Engineer: The target is the IrrE N-terminal-like domain-containing protein from Nocardioides.

Target sequence: MREPVRSNHHPWRRFGQLTDWSLRWAELPEGVMGVTCHRSRTVTLAVGMSQAERRCTIAHETEHILRGPVDRAAAAREERIIDRTVAGLLLPRGGEVVDALVSARGHLETAADGLWVDDYLLQVRLATLNASDQLDAARRLAGVLI

Starting minibinder: MNEEVRKFRNLLDYISASLGKDKRFEVVFLFFSYAANAIAPEVTDPEDKKEILEIRREARKILKKLKEQ

Backbone model:
Amino acid sequence: MREPVRSNHHPWRRFGQLTDWSLRWAELPEGVMGVTCHRSRTVTLAVGMSQAERRCTIAHETEHILRGPVDRAAAAREERIIDRTVAGLLLPRGGEVVDALVSARGHLETAADGLWVDDYLLQVRLATLNASDQLDAARRLAGVLI
Amino acid sequence: MNEEVRKFRNLLDYISASLGKDKRFEVVFLFFSYAANAIAPEVTDPEDKKEILEIRREARKILKKLKEQ
Repeated sequence: MREPVRSNHHPWRRFGQLTDWSLRWAELPEGVMGVTCHRSRTVTLAVGMSQAERRCTIAHETEHILRGPVDRAAAAREERIIDRTVAGLLLPRGGEVVDALVSARGHLETAADGLWVDDYLLQVRLATLNASDQLDAARRLAGVLI
Repeated sequence: MNEEVRKFRNLLDYISASLGKDKRFEVVFLFFSYAANAIAPEVTDPEDKKEILEIRREARKILKKLKEQ
């Protein structure tokens, strides 16, 4: 197994360097994986997540910390920006992401497991690949699935 | 027409004719749509841009049909 595209990004170490922030675990509303509370300086992660999901979620919540609070009206846009930022941090080299997907014969869950990210973050990254990588993916997936 | 645009068209035509009804290839047509999206802003020739957008439309149509299976 290749390490996750040789990213130098280490989400748990990066969060750990924020010594004025606390981490806790709780049951969260359905569909909510993590919450950043700026007032209490606390990140809450949902119990029951996989290791890859926890890794992606702590990276995401750390971006909330570093970017600061935003108005409710800007929240949806902020989430999209953070999603794309985290995808780029955890999966910095598009060619290696394509390689993983081709090796997995297009099975997103298998590719995401091998890249140590959740399925959602992999899909975010795949949609942001440059034209060369997108066309390479199409050609190579067609080749292995025929 | 630009040679790269022609290659892109030929690849879509080949794959869609062979595999456009096979759900296993849904992900291939997803990437054709993504590739067309990434290429279109960089193309300045109006006929080439029209062709890229048509490729995207065809890939999305196939993708929609495969998702309905």

Analyst: All structures and binding outcomes here are computed predictions, not measurements.

Engineer: In binder helix 2, V27 touches target L141, V28 touches L141 and A142, and A35 touches Q134 and L135. Is a variant with V27N, V28L and A35N predicted to bind worse than the start?

Analyst: Yes, far worse, and the model cannot place it reliably. Polar asparagines may suit this greasy surface poorly, though the bulkier leucine could also contribute.

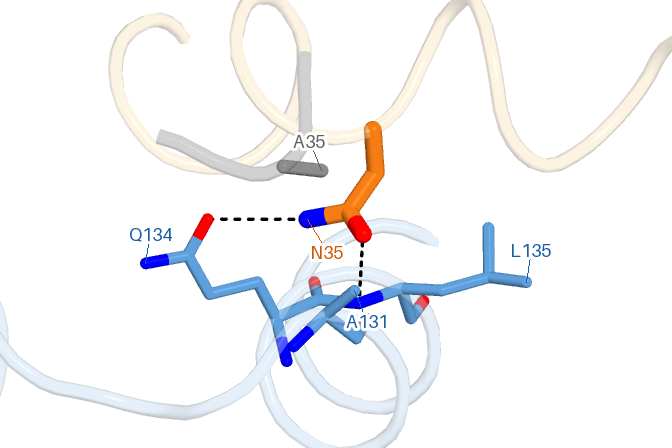
A35N beside target A131, Q134 and L135, with the old side chain gray, the new one orange and target residues blue. In every panel, a dashed line is a polar contact in that particular model; the discussion ignores those that don't recur across predictions.

Engineer: Binder F8 in helix 1 meets target L135, loop residue L19 meets I146, and F31 in helix 2 nestles among L101, L126, Q134, A137, A138 and L141. Are F8W, L19E and F31Y harmful or helpful?

Analyst: Very harmful, the prediction says, again without a trustworthy pose. Burying a hydroxyl, adding a charge or enlarging a ring could each be costly.

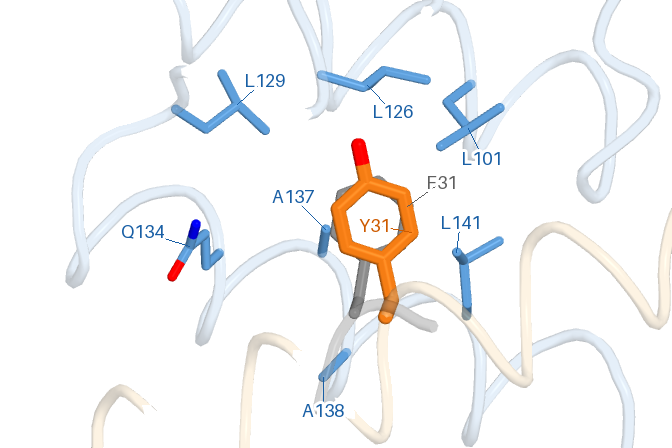
F31Y among target L101, L126, Q134, A138 and L141.

Engineer: L30 in binder helix 2 has no steady target contact. Is L30Q better, worse or the same?

Analyst: Far better in the prediction, so it becomes the current lead. Q30 makes no steady contact either, but binder R24 gains a hydrogen bond to the backbone of target R105, despite their like charges. Binder S18 reaches target I146, while L19 and V27 lose their contacts. Replacing a probably exposed leucine with a polar residue may help the helices settle differently.

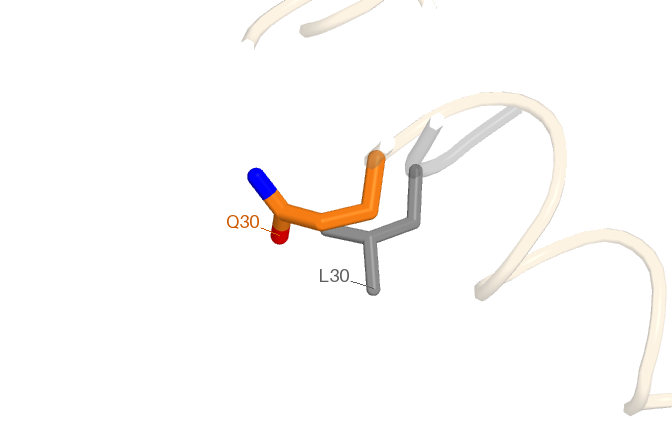
L30Q, with no target residue close enough to draw.

Engineer: In binder helix 1, K7 and L12 have no steady target contact, and I15 touches target A142. Are K7E, L12F and I15V favourable or unfavourable?

Analyst: Favourable, as modelled, and all are carried forward. The smaller V15 still touches A142, while E7 and F12 make no steady contact, so the contacts don't explain the gain.

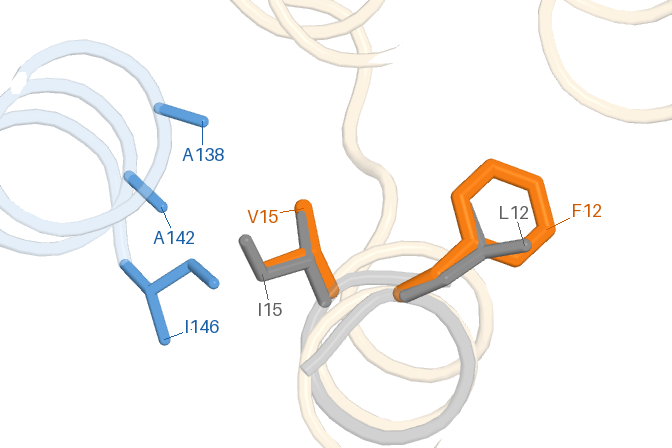
I15V and L12F, with target A138, A142 and I146.

Engineer: Binder F8 rests on target L135, and Y34 in helix 2 on L126, A127 and Q134. Evaluate F8M with Y34F: better binder, worse binder or equivalent?

Analyst: A far worse binder, by prediction. Both replacements keep their partners, but binder R24 loses its hold on target R105 and G106. That distant loss may matter, though neither mutation obviously accounts for it.

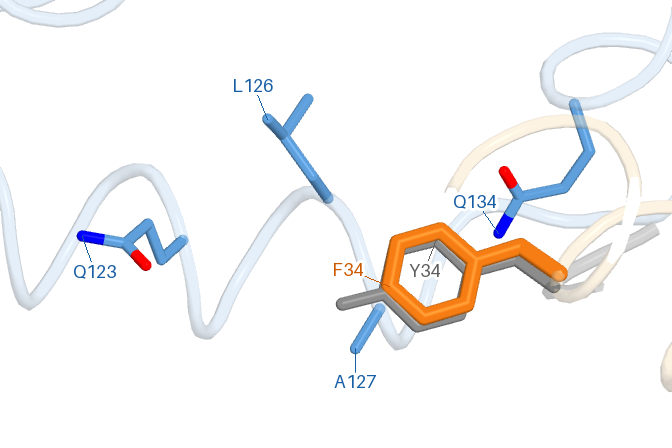
Y34F beside target L126, A127 and Q134.

Engineer: L11 in binder helix 1 lies against target R139. Would L11M outcompete the current lead?

Analyst: Plausibly not; the models look evenly matched, so L11 stays. Methionine also lies against R139, probably offering a similar nonpolar surface, although binder I39 loses touch with target A131.

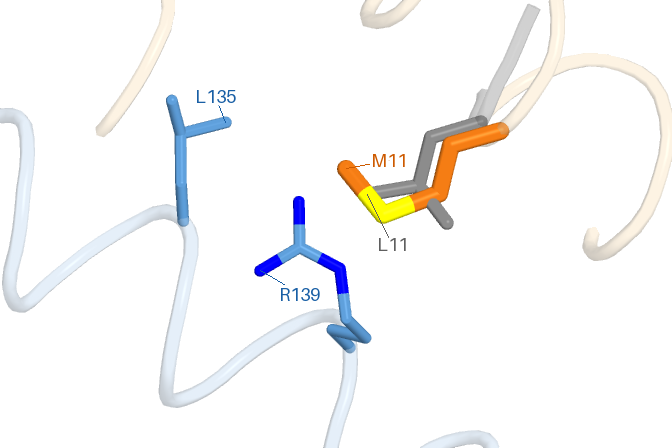
L11M near target L135 and R139.

Engineer: Is Y34I, replacing the ring against target L126, A127 and Q134, going to bind worse?

Analyst: Yes, far worse in the prediction. I34 keeps L126 and A127 but loses Q134, and the pose shifts. Binder E7 gains a salt bridge to target R139, while R24 lets go of R105 and G106. Isoleucine branches close to the backbone and may fit this helical position awkwardly.

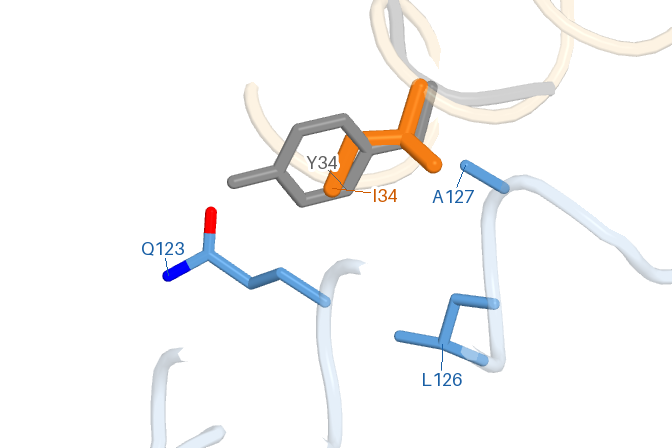
Y34I near target Q123, L126 and A127, with the old binder laid onto the new pose.

Engineer: Binder F31 sits in the pocket between target L101, L126, Q134, A137, A138 and L141, and I39, further along helix 2, touches A131 and L135. Are F31L and I39L harmful or helpful?

Analyst: Helpful, the model suggests, and both join the current lead. L31 gives up L101 and L141, and L39 keeps only A131. However, binder A35 gains a backbone hydrogen bond to target Q134, F32 reaches L135, and V28 moves from A142 to A138. The leucines may let the helix seat better, though neither can be credited alone.

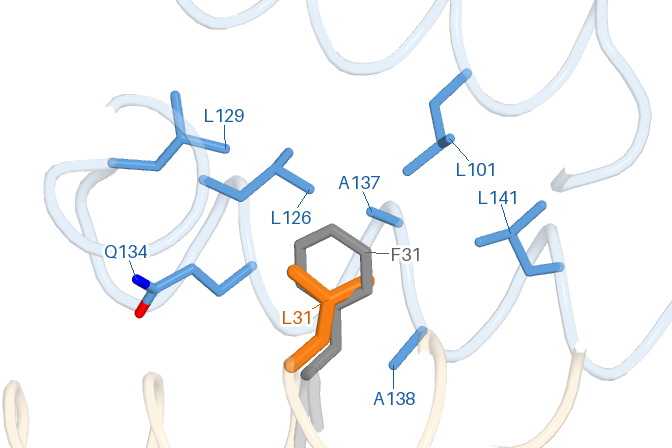
F31L among target L101, L126, Q134, A138 and L141.

Engineer: Binder N2, in a loop, has no steady contact. R24 in helix 2 hydrogen-bonds to target H107 and the R105 backbone and touches G106 and L145. L31 touches L126, Q134, A137 and A138. Is N2D with R24K and L31M better, worse or the same?

Analyst: Far worse, as computed. M31 keeps leucine's partners, but neither D2 nor K24 holds a steady contact. Losing arginine's hydrogen bonds is the most visible suspect.

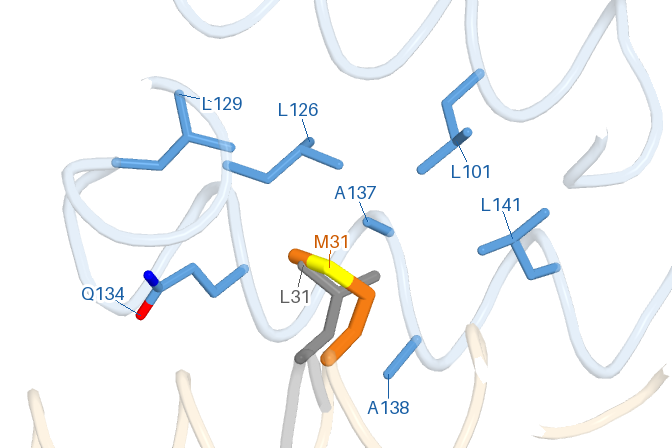
L31M among target L126, Q134, A137 and A138.

Engineer: Binder L31 occupies that pocket, Y34 lies on target L126, A127 and Q134, and L39 touches A131. Are L31N, Y34F and L39V favourable or unfavourable?

Analyst: Strongly unfavourable, by prediction. N31 retains only A137, F34 loses Q134, and V39 keeps A131. A polar amide probably suits the largely nonpolar pocket poorly, though the other mutations may contribute.

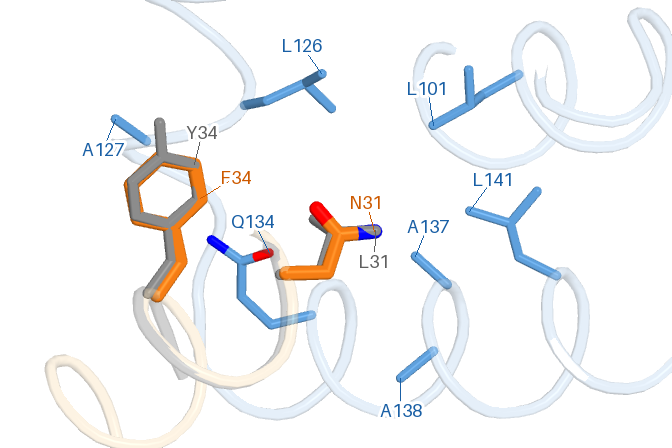
L31N and Y34F near target L126, A127, Q134 and A137.

Engineer: F32 in binder helix 2 covers target L135 and A138, and Y34 meets L126, A127 and Q134. How does F32I with Y34I compare with the current lead?

Analyst: It is predicted to be a far worse binder. I32 only grazes A138, I34 loses L126, and binder R24 releases R105 and G106. Y34I was damaging alone, so the cost of F32I is unclear.

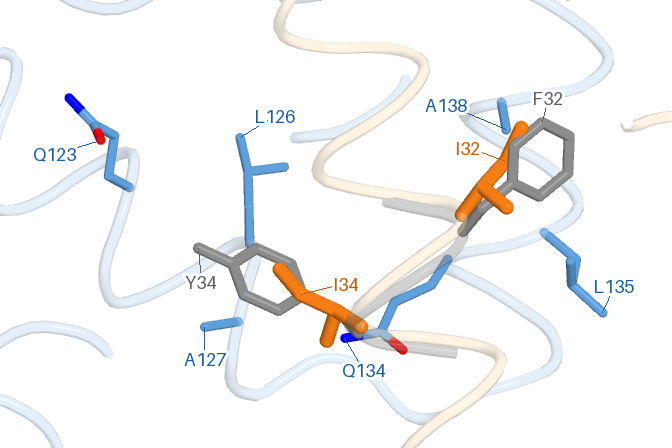
Y34I and F32I near target L126, A127, L135 and A138.

Engineer: Binder L11 touches target R139, Y34 touches L126, A127 and Q134, and L39 touches A131. Would L11A with Y34K and L39F outcompete the current lead?

Analyst: No, it is expected to lose badly. A11 still meets R139, but K34 loses L126, F39 scarcely reaches A131, and binder L31 loses Q134. The lysine and bulky phenylalanine may unsettle this end of helix 2.

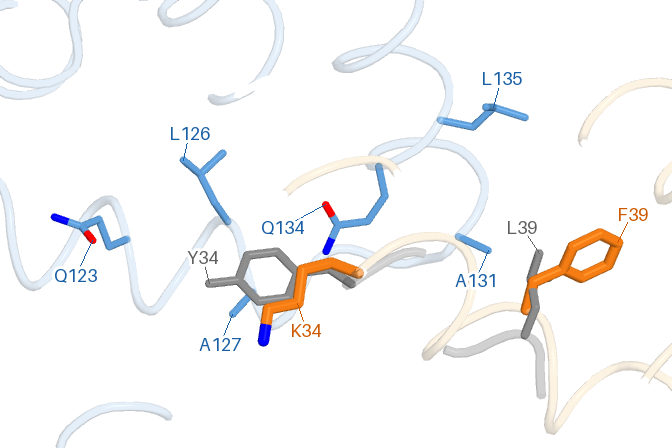
Y34K and L39F near target A127, A131 and Q134.

Engineer: Take F8L, at the contact with target L135, and Y34R, at the contact with L126, A127 and Q134. Will that variant bind worse?

Analyst: Yes, worse in the model. Both replacements keep their partners, but binder L31 loses Q134, F32 loses L135, and V28 trades A138 for A142. The packing of helix 2 seems disturbed, though by which mutation is unclear.

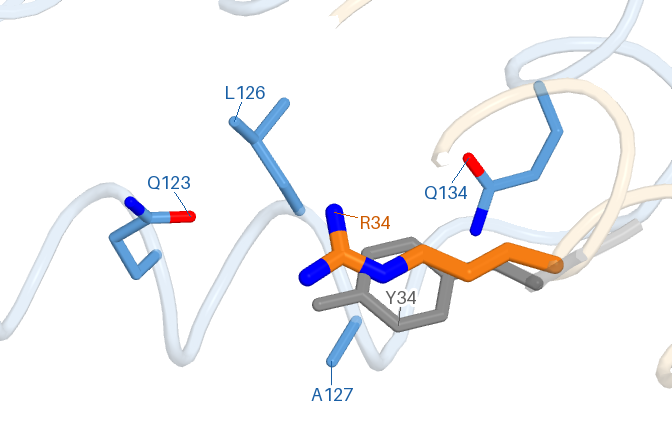
Y34R beside target L126, A127 and Q134.

Engineer: Binder F8 touches target L135, and F25 in helix 2 covers L145 and I146. Are F8Y and F25N harmful or helpful?

Analyst: Very harmful, by prediction. Y8 keeps L135, but N25 only brushes L145, and binder R24 loses R105 and G106. Binder L19 now touches L145 and I146, apparently without compensating. A small amide is probably poor cover for that hydrophobic patch.

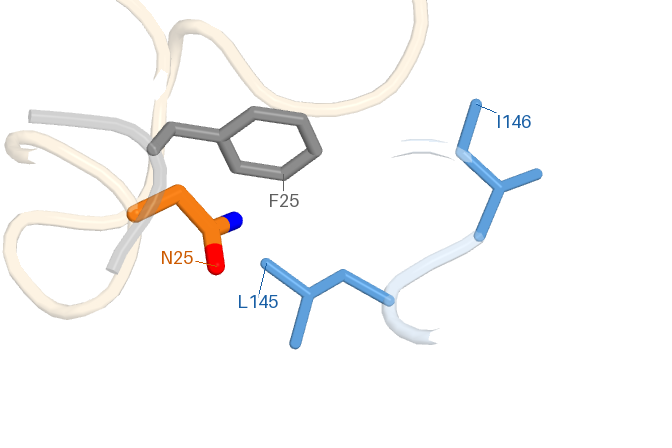
F25N beside target L145 and I146.

Engineer: Binder R24 engages target R105, G106, H107 and L145. Is R24K alone better, worse or the same?

Analyst: Worse, as modelled. K24 has no steady contact, and binder F25, V27 and V28 lose I146, L108 and A138 respectively. The charge is unchanged, so arginine's reach and broad hydrogen-bonding group probably matter. The larger drop with N2D and L31M suggests that pair added a cost.

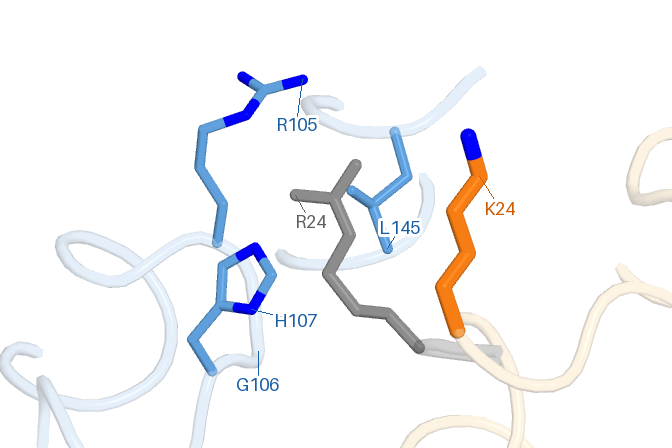
R24K near target R105, G106, H107 and L145.

Engineer: Binder R24 grips that target loop, F25 covers L145 and I146, and F32 covers L135 and A138. Are R24F, F25L and F32M favourable or unfavourable?

Analyst: Strongly unfavourable, the prediction says. F24 merely skims G106, L141 and A142, L25 has no steady contact, and M32 hardly reaches A138. Phenylalanine cannot supply arginine's hydrogen bonds, and the lost rings probably add to the damage.

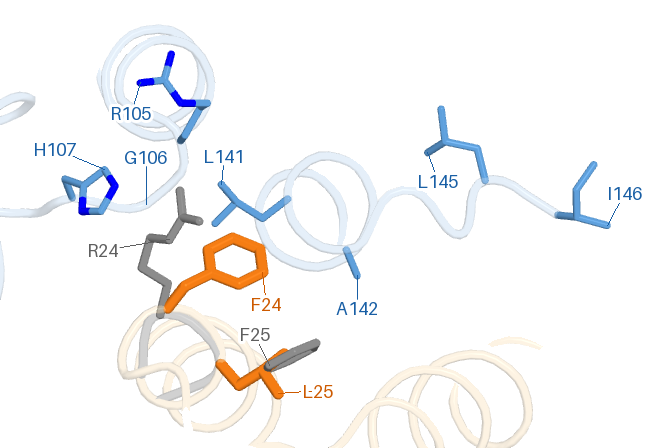
R24F and F25L near target G106, L141, L145 and I146.

Engineer: Evaluate Y34A, which removes the ring lying on target L126, A127 and Q134.

Analyst: Equivalent in the prediction, so Y34 stays. A34 only grazes those residues, while binder A35 gains A131 and V27 loses L108. The ring seems dispensable, which suggests isoleucine's problem was its shape.

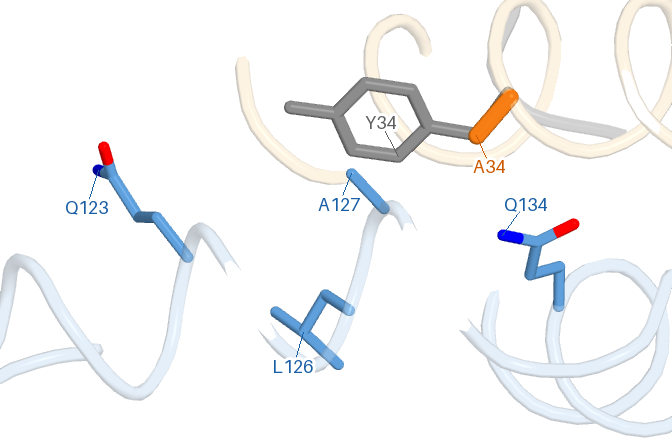
Y34A near target L126, A127 and Q134.

Engineer: Binder L11 touches target R139, F25 touches L145 and I146, and F32 touches L135 and A138. Would L11K with F25Q and F32P outcompete the current lead?

Analyst: No, it is predicted to lose by a wide margin. K11 swaps R139 for L135, Q25 just brushes L145, P32 keeps only A138, and binder A35 loses its hydrogen bond to Q134. Charge repulsion from R139, lost hydrophobic cover and a proline within the helix could all contribute.

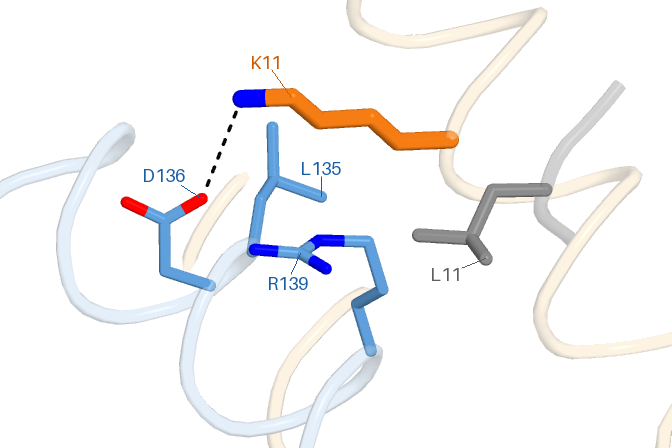
L11K near target L135, D136 and R139.

Engineer: Is Y34H, changing the ring against target L126, A127 and Q134, going to bind worse?

Analyst: No, about equally in the model, and the current lead stands. H34 keeps A127 and Q134 but loses L126, a contact that appears optional here.

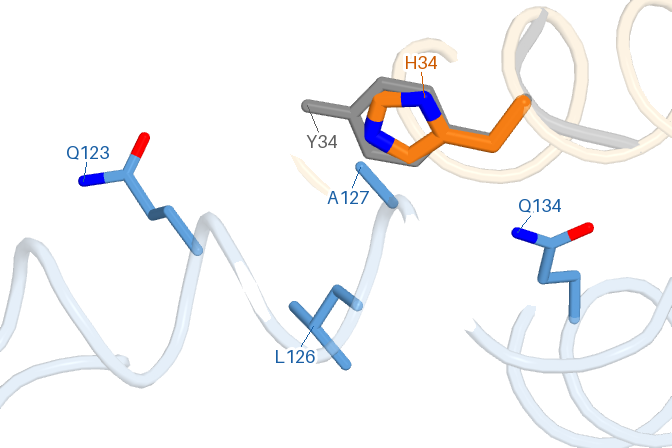
Y34H beside target L126, A127 and Q134.

Engineer: Which design is best overall?

Analyst: The one carrying K7E, L12F, I15V, L30Q, F31L and I39L. It has a confidently modelled interface and is predicted to bind far better than the start.

Final sequence: MNEEVREFRNLFDYVSASLGKDKRFEVVFQLFSYAANALAPEVTDPEDKKEILEIRREARKILKKLKEQ

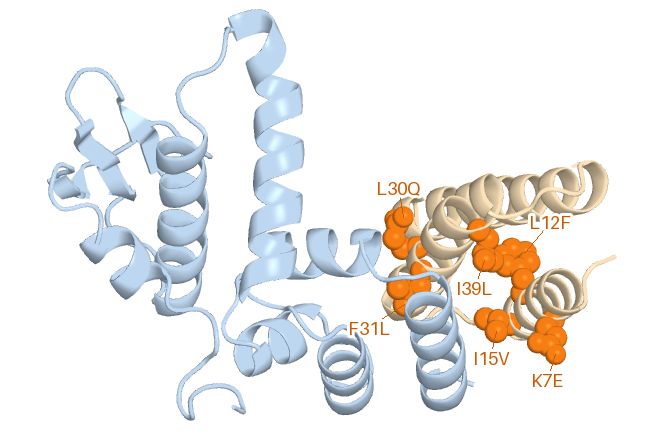
The final complex, with the target pale blue, the binder pale orange and side chains that differ from the start as orange spheres.

Engineer: What does this target want from a binder?

Analyst: The predictions favour nonpolar packing along the target helix from A131 to L145, secured by hydrogen bonds. On binder helix 2, they favour R24 for the R105–H107 loop, F25 over L145 and I146, V28 against A138 and L141, L31 in the pocket by L126, and F32 over L135 and A138. A35 bonds through its backbone to Q134, while A38 and L39 meet A131. Position 30, off the interface, prefers glutamine to leucine.

On binder helix 1, F8 meets target L135, leucine or methionine at 11 meets R139, V15 meets A142, and Y14 and S18 meet I146. Back on helix 2, position 34 accepts tyrosine, histidine or alanine.

The predictions argue most directly against lysine at binder position 24 and isoleucine at 34. They also disfavour polar residues at 25 and 31 and replacing F8 or F32, although that evidence comes only from combined mutations.